Student: The target is a DUF5753 domain-containing protein from Pseudomonadota, possibly just one domain of it, and the design is a 65-residue minibinder.

Target sequence: MIGELEAGRERLLSAPASRRLLSLLRQRLQSITRNIYIVRHIPEQYEELYDILVDGTTIVYVELPRDASSTEIVFEKSSVKEYLDAHRRMTKPDRRKLELALELAQQ

Starting binder: QVDLDEILDFNRRHPGPHPPATRDELAFLVEELGMTADDLRAFLASGEPISRADHARYREWRRAR

Structure prediction before any mutation:
Amino acid sequence: MIGELEAGRERLLSAPASRRLLSLLRQRLQSITRNIYIVRHIPEQYEELYDILVDGTTIVYVELPRDASSTEIVFEKSSVKEYLDAHRRMTKPDRRKLELALELAQQ
Amino acid sequence: QVDLDEILDFNRRHPGPHPPATRDELAFLVEELGMTADDLRAFLASGEPISRADHARYREWRRAR
């Protein structure tokens, strides 16, 4: 699971397939460090859903339409505390992944 | 009464050109659109995605949960 988080970060930061997501993050956050981890990714029929831990303190929720011409992008920030309060029923694997990402973000 | 685990298993066996419907998308079709298990299986077998109009409703339903 640690390897999954680190590989996902490297794909986000360098892979062509993640270019739209990375550009959105840079635009909305103005700058991005390597302290970034995708903690939840759900590919739906029309859009990708992401929960992304930024700088160990902020969860960014993204809805990114597959259609590049669509303007229906959602970008919402919350604290880790707000995220945990809103996701009290998350699965054990999802919670473990978030906990590991928080640990990695503190290194 | 719709068993989403059986439908998700059916969905895996009938791949289409679109990403498979998620559990939340299927729950929406049942809870808000009133689809039966037979309706879901026919929908999934068709290979068509959720209509754009229904997807807009799904996004609102998803956000409200």
């Amino acid at each position: 699971m640690i390897g999954e988080l680190e590989a996902g970060r490297e794909r986000l930061l360098s892979a062509p397939a993640s270019r739209r997501l990375l550009s959105l993050l840079r635009q909305r956050l103005q700058s991005i460090t390597r302290n970034i981890y995708i903690v939840r990714h759900i590919p739906e029929q029309y859009e990708e859903l992401y929960d992304i831990l930024v700088d160990g303190t902020t969860i960014v929720y993204v809805e990114l339409p597959r259609d590049a011409s669509s303007t229906e992008i959602v970008f919402e920030k919350s604290s880790v505390k707000e995220y945990l309060d809103a996701h009290r029923r998350m699965t054990k694997p999802d919670r473990r992944k978030l906990e590991l990402a928080l640990e990695l973000a503190q290194q | 009464q719709v068993d989403l685990d059986e439908i998700l298993d059916f969905n895996r066996r009938h791949p289409g050109p679109h990403p498979p419907a998620t559990r939340d998308e299927l729950a929406f079709l049942v809870e808000e659109l009133g689809m039966t298990a037979d309706d879901l299986r026919a929908f999934l077998a068709s290979g068509e995605p959720i209509s754009r109009a229904d997807h807009a409703r799904y996004r609102e339903w998803r956000r409200a949960r």

What is the site like?

Tutor: It is acidic, with target E44, E47 and E63 on strands and E72 in a loop. Target Q45, Y46 and R66 lie in loops, and L49 offers a nonpolar patch. The binder approaches with its loops and helices 2 and 4. All structures and binding effects here are computed predictions, with no experimental measurement behind them.

Student: Each candidate mutates the running best, initially the starting binder. What happens with R52W+R62K?

Tutor: It ranks lower. In helix 4, binder R52 rests against target Y46, while R62 forms salt bridges with target E44, E47 and E63 and touches L49. The candidate has no reliable pose, so neither mutation can be singled out.

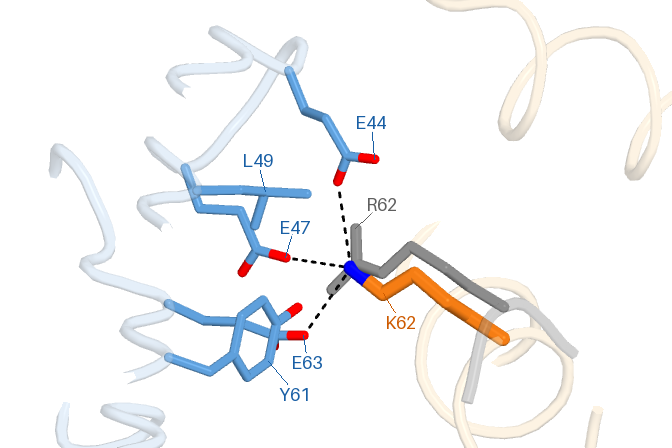
R62K near target E44, E47, L49, Y61 and E63, with the old side chain gray, the new one orange and target residues blue. The close-ups each come from a single predicted structure, whose polar contacts are dashed; the text goes by what most predictions agree on, which may be fewer bonds.

Student: What about P49K+R59Q?

Tutor: Predicted binding is about unchanged. Binder K49, in a loop, keeps proline's contact with target Y46 and adds Q45. In helix 4, Q59 trades arginine's salt bridges to target E47, E63 and E72 for a hydrogen bond to E47. Those bridges may be dispensable, or the mutations may offset each other.

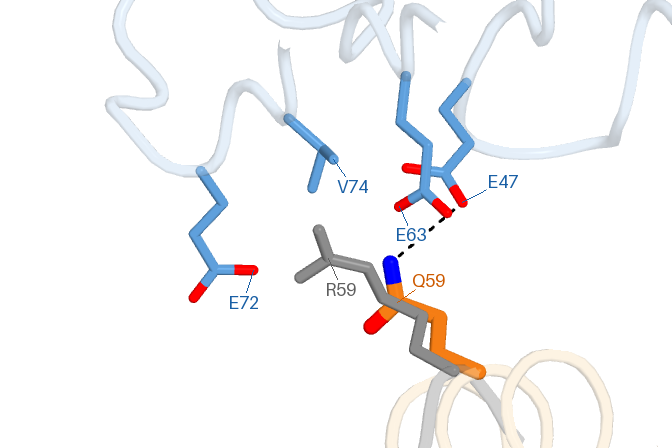
R59Q with target E47, E63, E72 and V74.

Student: And R63K in the binder?

Tutor: It ranks about level. This helix 4 arginine only grazes target E63 and V74, and lysine makes no lasting contact, so there seems little to lose.

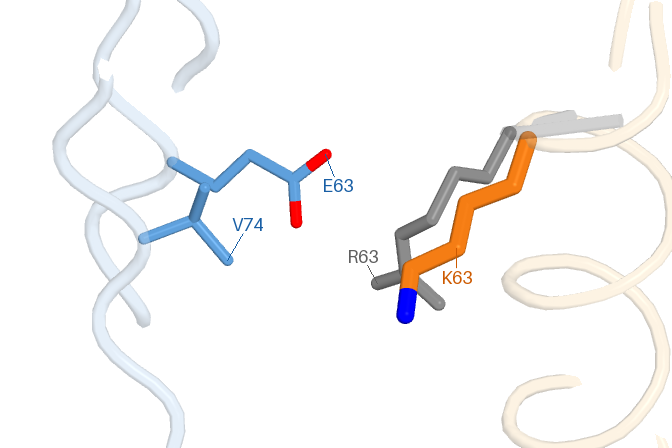
Binder R63K beside target E63 and V74.

Student: How does R52W fare alone?

Tutor: It makes no real difference to the ranking. Tryptophan lies against target Y46 as arginine does. Elsewhere, binder T22 and H55 gain hydrogen bonds, while R59 loses its bridge to target E47. This tolerance casts suspicion on R62K in the earlier pair.

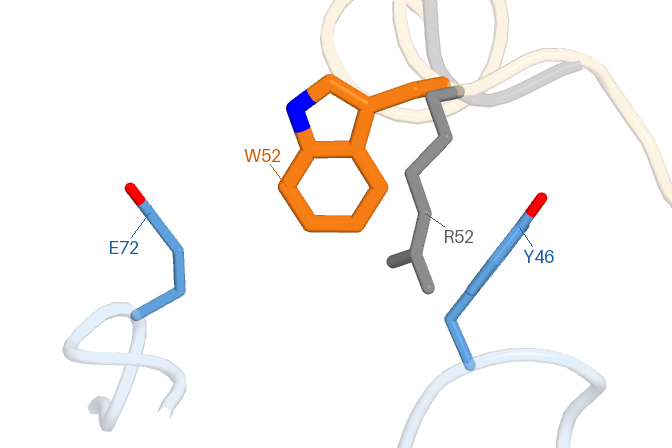
R52W with target Y46 and E72.

Student: What does H55Y do?

Tutor: It is predicted to boost binding greatly, and becomes the running best. In helix 4, histidine simply leans on target Y46. Tyrosine nestles against Y46 and E47 and hydrogen-bonds to E44 and E47, probably because its longer, hydroxyl-tipped side chain reaches into the acidic cluster. Binder P19 also gains a backbone hydrogen bond to target Q45, and T22 a hydrogen bond to E44.

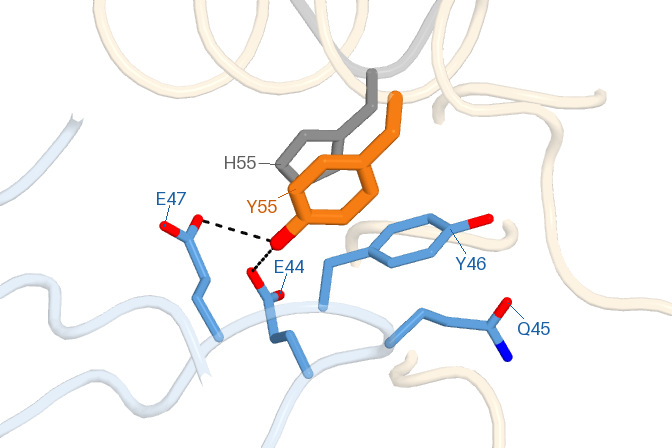
H55Y among target E44, Q45, Y46 and E47.

Student: With Y55 in place, what about Y58R+R62K?

Tutor: That is a far poorer predicted binder, with no dependable pose. It removes both the helix 4 tyrosine that touches and hydrogen-bonds to target E44 and the bridging R62. Both replacements are positive, so charge alone appears insufficient for this acidic site.

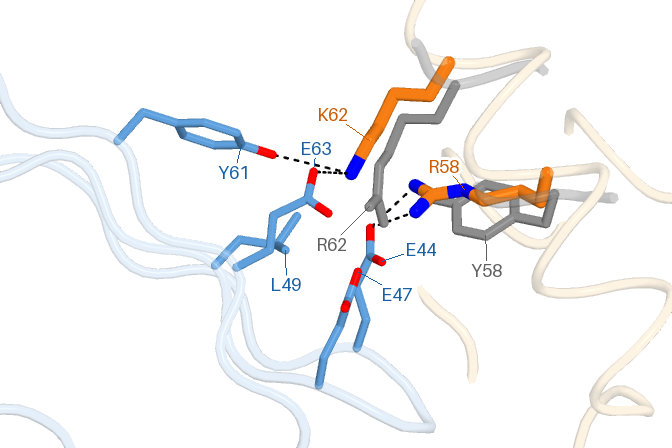
Y58R+R62K with target E44, E47, L49, Y61 and E63.

Student: And P20H+R52V?

Tutor: The ranking hardly moves. Binder loop position 20 only skims target Q45 with either side chain. V52 still meets target Y46, suggesting that several side-chain shapes can supply this contact.

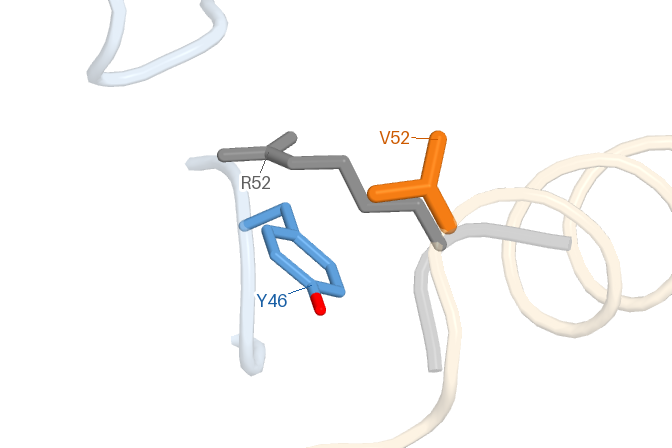
R52V next to target Y46.

Student: What comes of I50V?

Tutor: It ranks lower. This binder loop residue keeps its backbone hydrogen bonds to target Q45 and Y46 and still touches Q45. However, binder P19 loses its hold on target Q45 and R66. Isoleucine's extra carbon may help keep the neighboring loop seated.

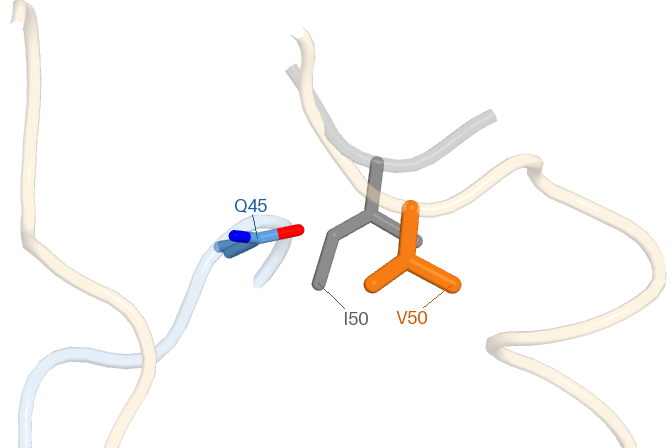
I50V beside target Q45.

Student: How about A21P?

Tutor: This is a better predicted binder, and it takes over as the running best. Both residues only brush target Q45, so contacts don't explain the gain. Proline restricts the backbone and may steady this binder loop.

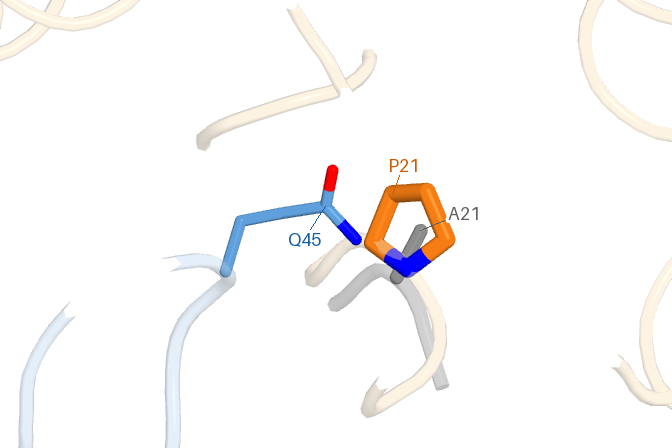
A21P near target Q45.

Student: What happens with R62Q?

Tutor: Predicted binding diminishes sharply, and the candidate has no trustworthy pose. Neutral glutamine cannot replace arginine's salt bridges to target E44, E47 and E63. As the only mutation, it shows how much the modelled interface depends on binder R62.

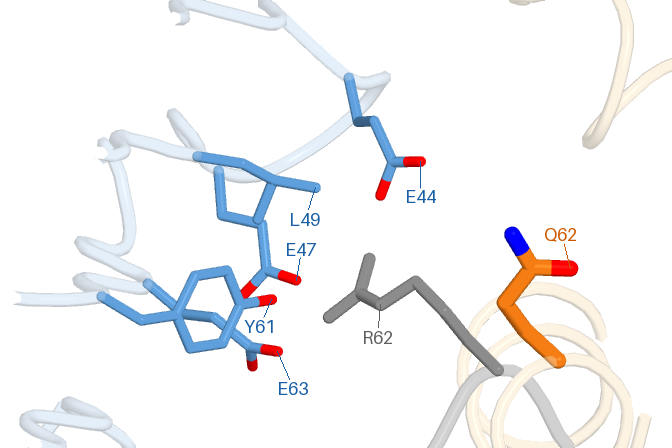
R62Q facing target E44, E47, L49, Y61 and E63.

Student: And H14N+P17Q+P19I?

Tutor: The candidate ranks higher and is the new running best. All are binder loop mutations. Position 14 stays clear of the target, while Q17 makes a hydrogen bond to target Q45 that proline lacks. I19 keeps the backbone bond to Q45 and settles against Q45 and R66. These additions plausibly help, but no mutation is tested alone.

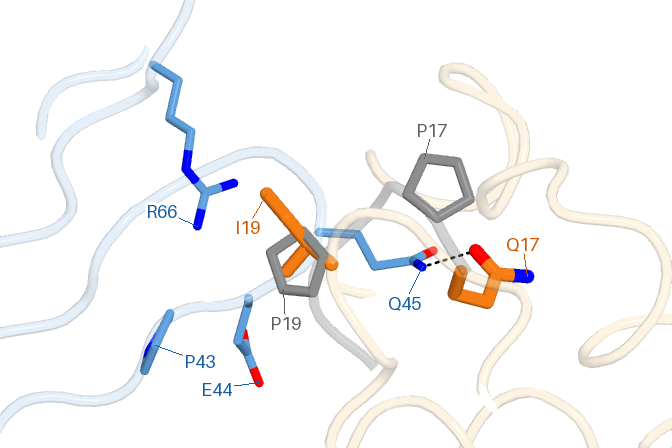
P17Q+P19I with target P43, E44, Q45 and R66.

Student: What does N11Q+E32D do?

Tutor: It is predicted to boost binding, so it carries forward as the running best. These positions, in binder helices 1 and 2, make no lasting target contact before or after. Binder R63 gains a salt bridge with target E63, but how these distant mutations might cause that is unclear.

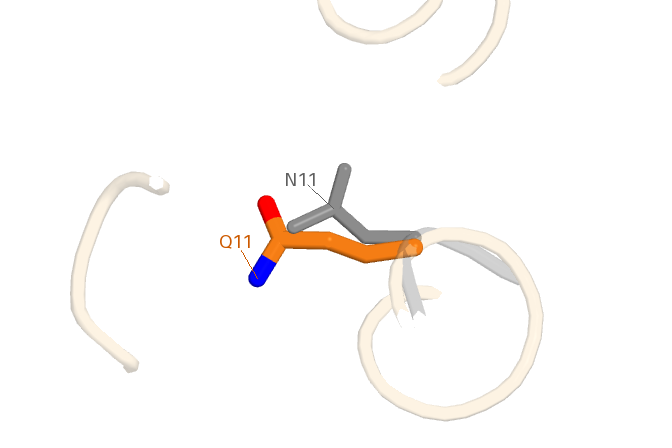
N11Q, with no target residue close enough to be drawn.

Student: What about I19L+Y55F+Y58I?

Tutor: It ranks far lower, with no credible pose. Leucine reshapes the binder's contact with target R66. The other mutations remove the tyrosine hydroxyls, which bond to target E44 and, from Y55, also E47. Leaving those carboxylates beside nonpolar groups is a likely cost, though the effects cannot be separated.

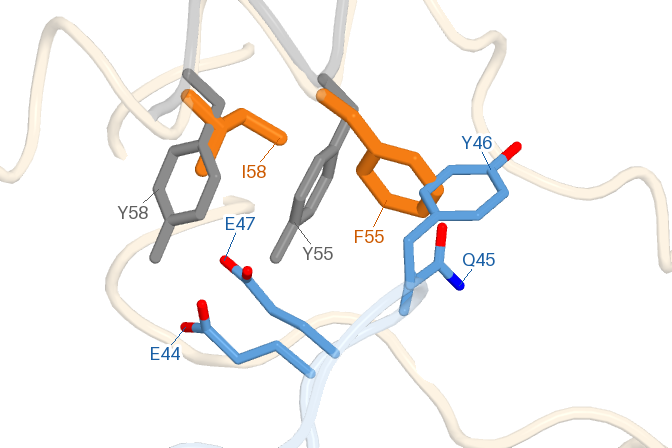
Y55F+Y58I laid onto the earlier design's pose, with target E44, Q45, Y46 and E47.

Student: And I19Y+P49Y+R62V?

Tutor: This is a much poorer predicted binder, and its placement is uncertain. Bulky rings replace the binder loop residues touching target R66 and Y46, while valine cannot bridge the glutamates. Given R62Q, losing the arginine could be enough, so we learn little about the tyrosines.

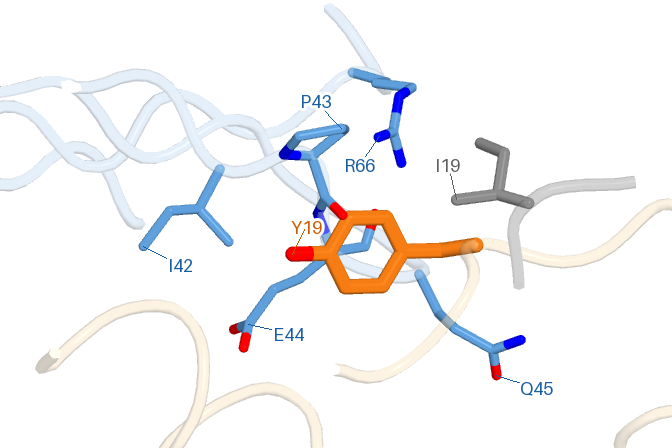
I19Y laid onto the earlier design's pose, with target I42, P43, E44, Q45 and R66.

Student: How does Y58K fare?

Tutor: It is predicted to diminish binding. Lysine forms a salt bridge with target E44, replacing tyrosine's hydrogen bond and ring contact. Meanwhile, binder T22 loses its bond to E44, and binder D24 ends up near that like charge. The ring may organize this area better than a flexible cation does.

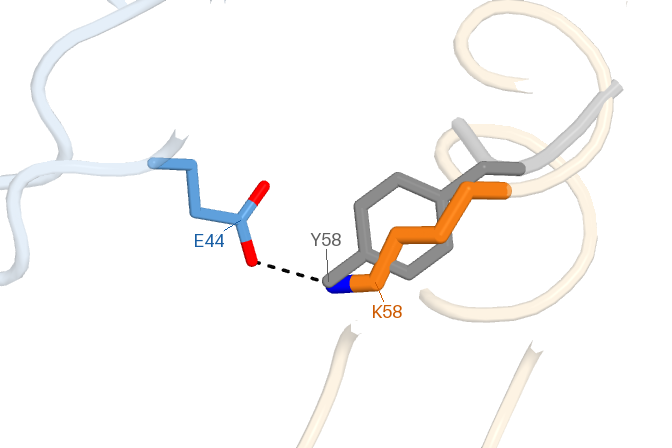
Y58K beside target E44.

Student: What about E25A+Y55I?

Tutor: The ranking falls a long way. In binder helix 2, alanine removes a negative charge near target E44, but also gives up glutamate's contact with Q45 and its hydrogen bond to that residue's backbone. I55 retains only the contact with target Y46, losing the bonds to E44 and E47. Either loss could matter.

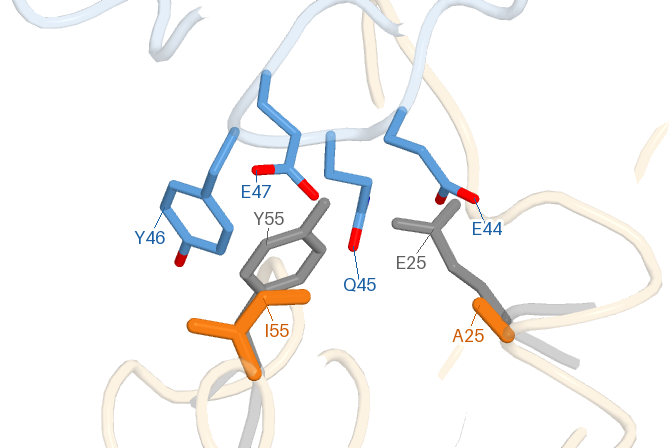
E25A+Y55I with target E44, Q45, Y46 and E47.

Student: And E25Y+I50S+Y55H?

Tutor: It ranks lower. Binder Y25 makes no lasting target contact, and S50 keeps only the backbone bond to target Y46. H55 still touches Y46 and bonds to target E47, but misses E44. Binder Q17, I19 and P21 also lose contacts with target Q45, so the grip around that residue seems to loosen broadly.

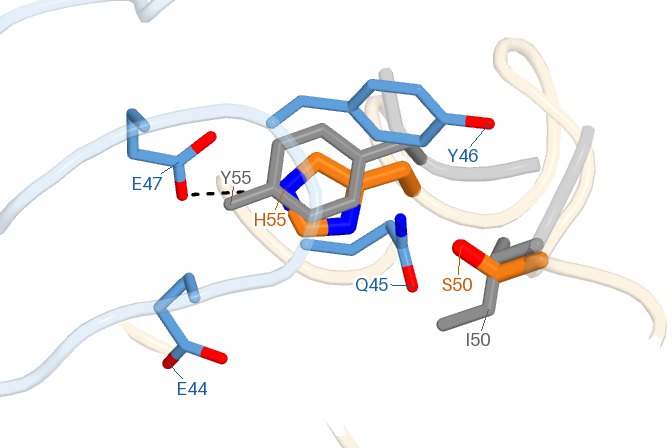
I50S+Y55H with target E44, Q45, Y46 and E47.

Student: What does Q17Y+D24E+R62F do?

Tutor: Predicted binding drops steeply, and no convincing pose emerges. The binder loses the glutamine that bonds to target Q45, lengthens a helix 2 acid at the fringe of target E44, and swaps its bridging arginine for an uncharged ring. Judging from R62Q, that swap is the likeliest cause.

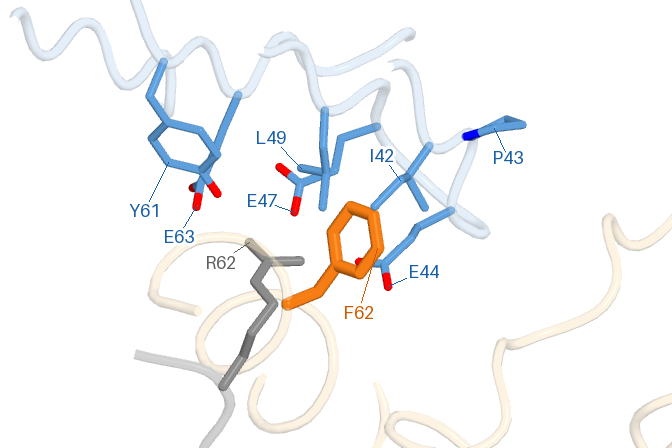
R62F laid onto the earlier design's pose, with target I42, P43, E44, E47, L49, Y61 and E63.

Student: And I50T+R52I?

Tutor: It is a far poorer predicted binder, without a reliable pose. Threonine puts a smaller, polar side chain against target Q45, and isoleucine replaces the arginine on target Y46. Binder position 52 tolerates tryptophan and valine, whereas even I50V ranks lower, so I50T is the stronger suspect, though that is an inference.

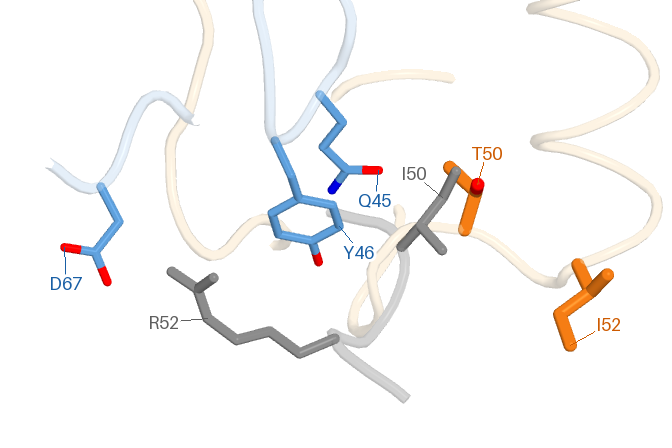
I50T+R52I with target Q45, Y46 and D67.

Student: Which design is best overall?

Tutor: The one carrying N11Q+H14N+P17Q+P19I+A21P+E32D+H55Y. It ranks far higher than the starting binder, and its interface is predicted with confidence.

Final binder: QVDLDEILDFQRRNPGQHIPPTRDELAFLVEDLGMTADDLRAFLASGEPISRADYARYREWRRAR

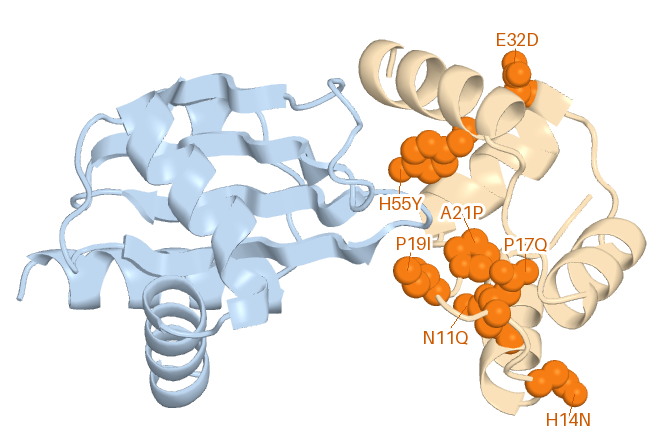
The final complex, with the target pale blue, the binder pale orange and side chains that differ from the start as orange spheres.

Student: So what does this target want from a binder?

Tutor: The predictions favor a helix that meets the acidic strands with arginine and tyrosine. Binder R62 bridges target E44, E47 and E63, and every candidate replacing it ranks lower, even those with lysine. Y55 combines a ring against target Y46 with hydrogen bonds to E44 and E47, and gives the largest gain. Y58 suits target E44 better than lysine does.

Around target Q45 and Y46, the predictions favor loops that offer backbone hydrogen bonds and close nonpolar contact, with isoleucine at binder position 50 and proline at 21. Q17 and I19 belong to a favorable combination, and E25 is only ever replaced in candidates that rank lower. Binder positions 20, 52 and 63 appear more forgiving, as may 49 and 59.

The models argue against replacing R62, stripping the hydroxyls from Y55 and Y58, shrinking I50, or assuming that any positive charge will suit an acidic surface.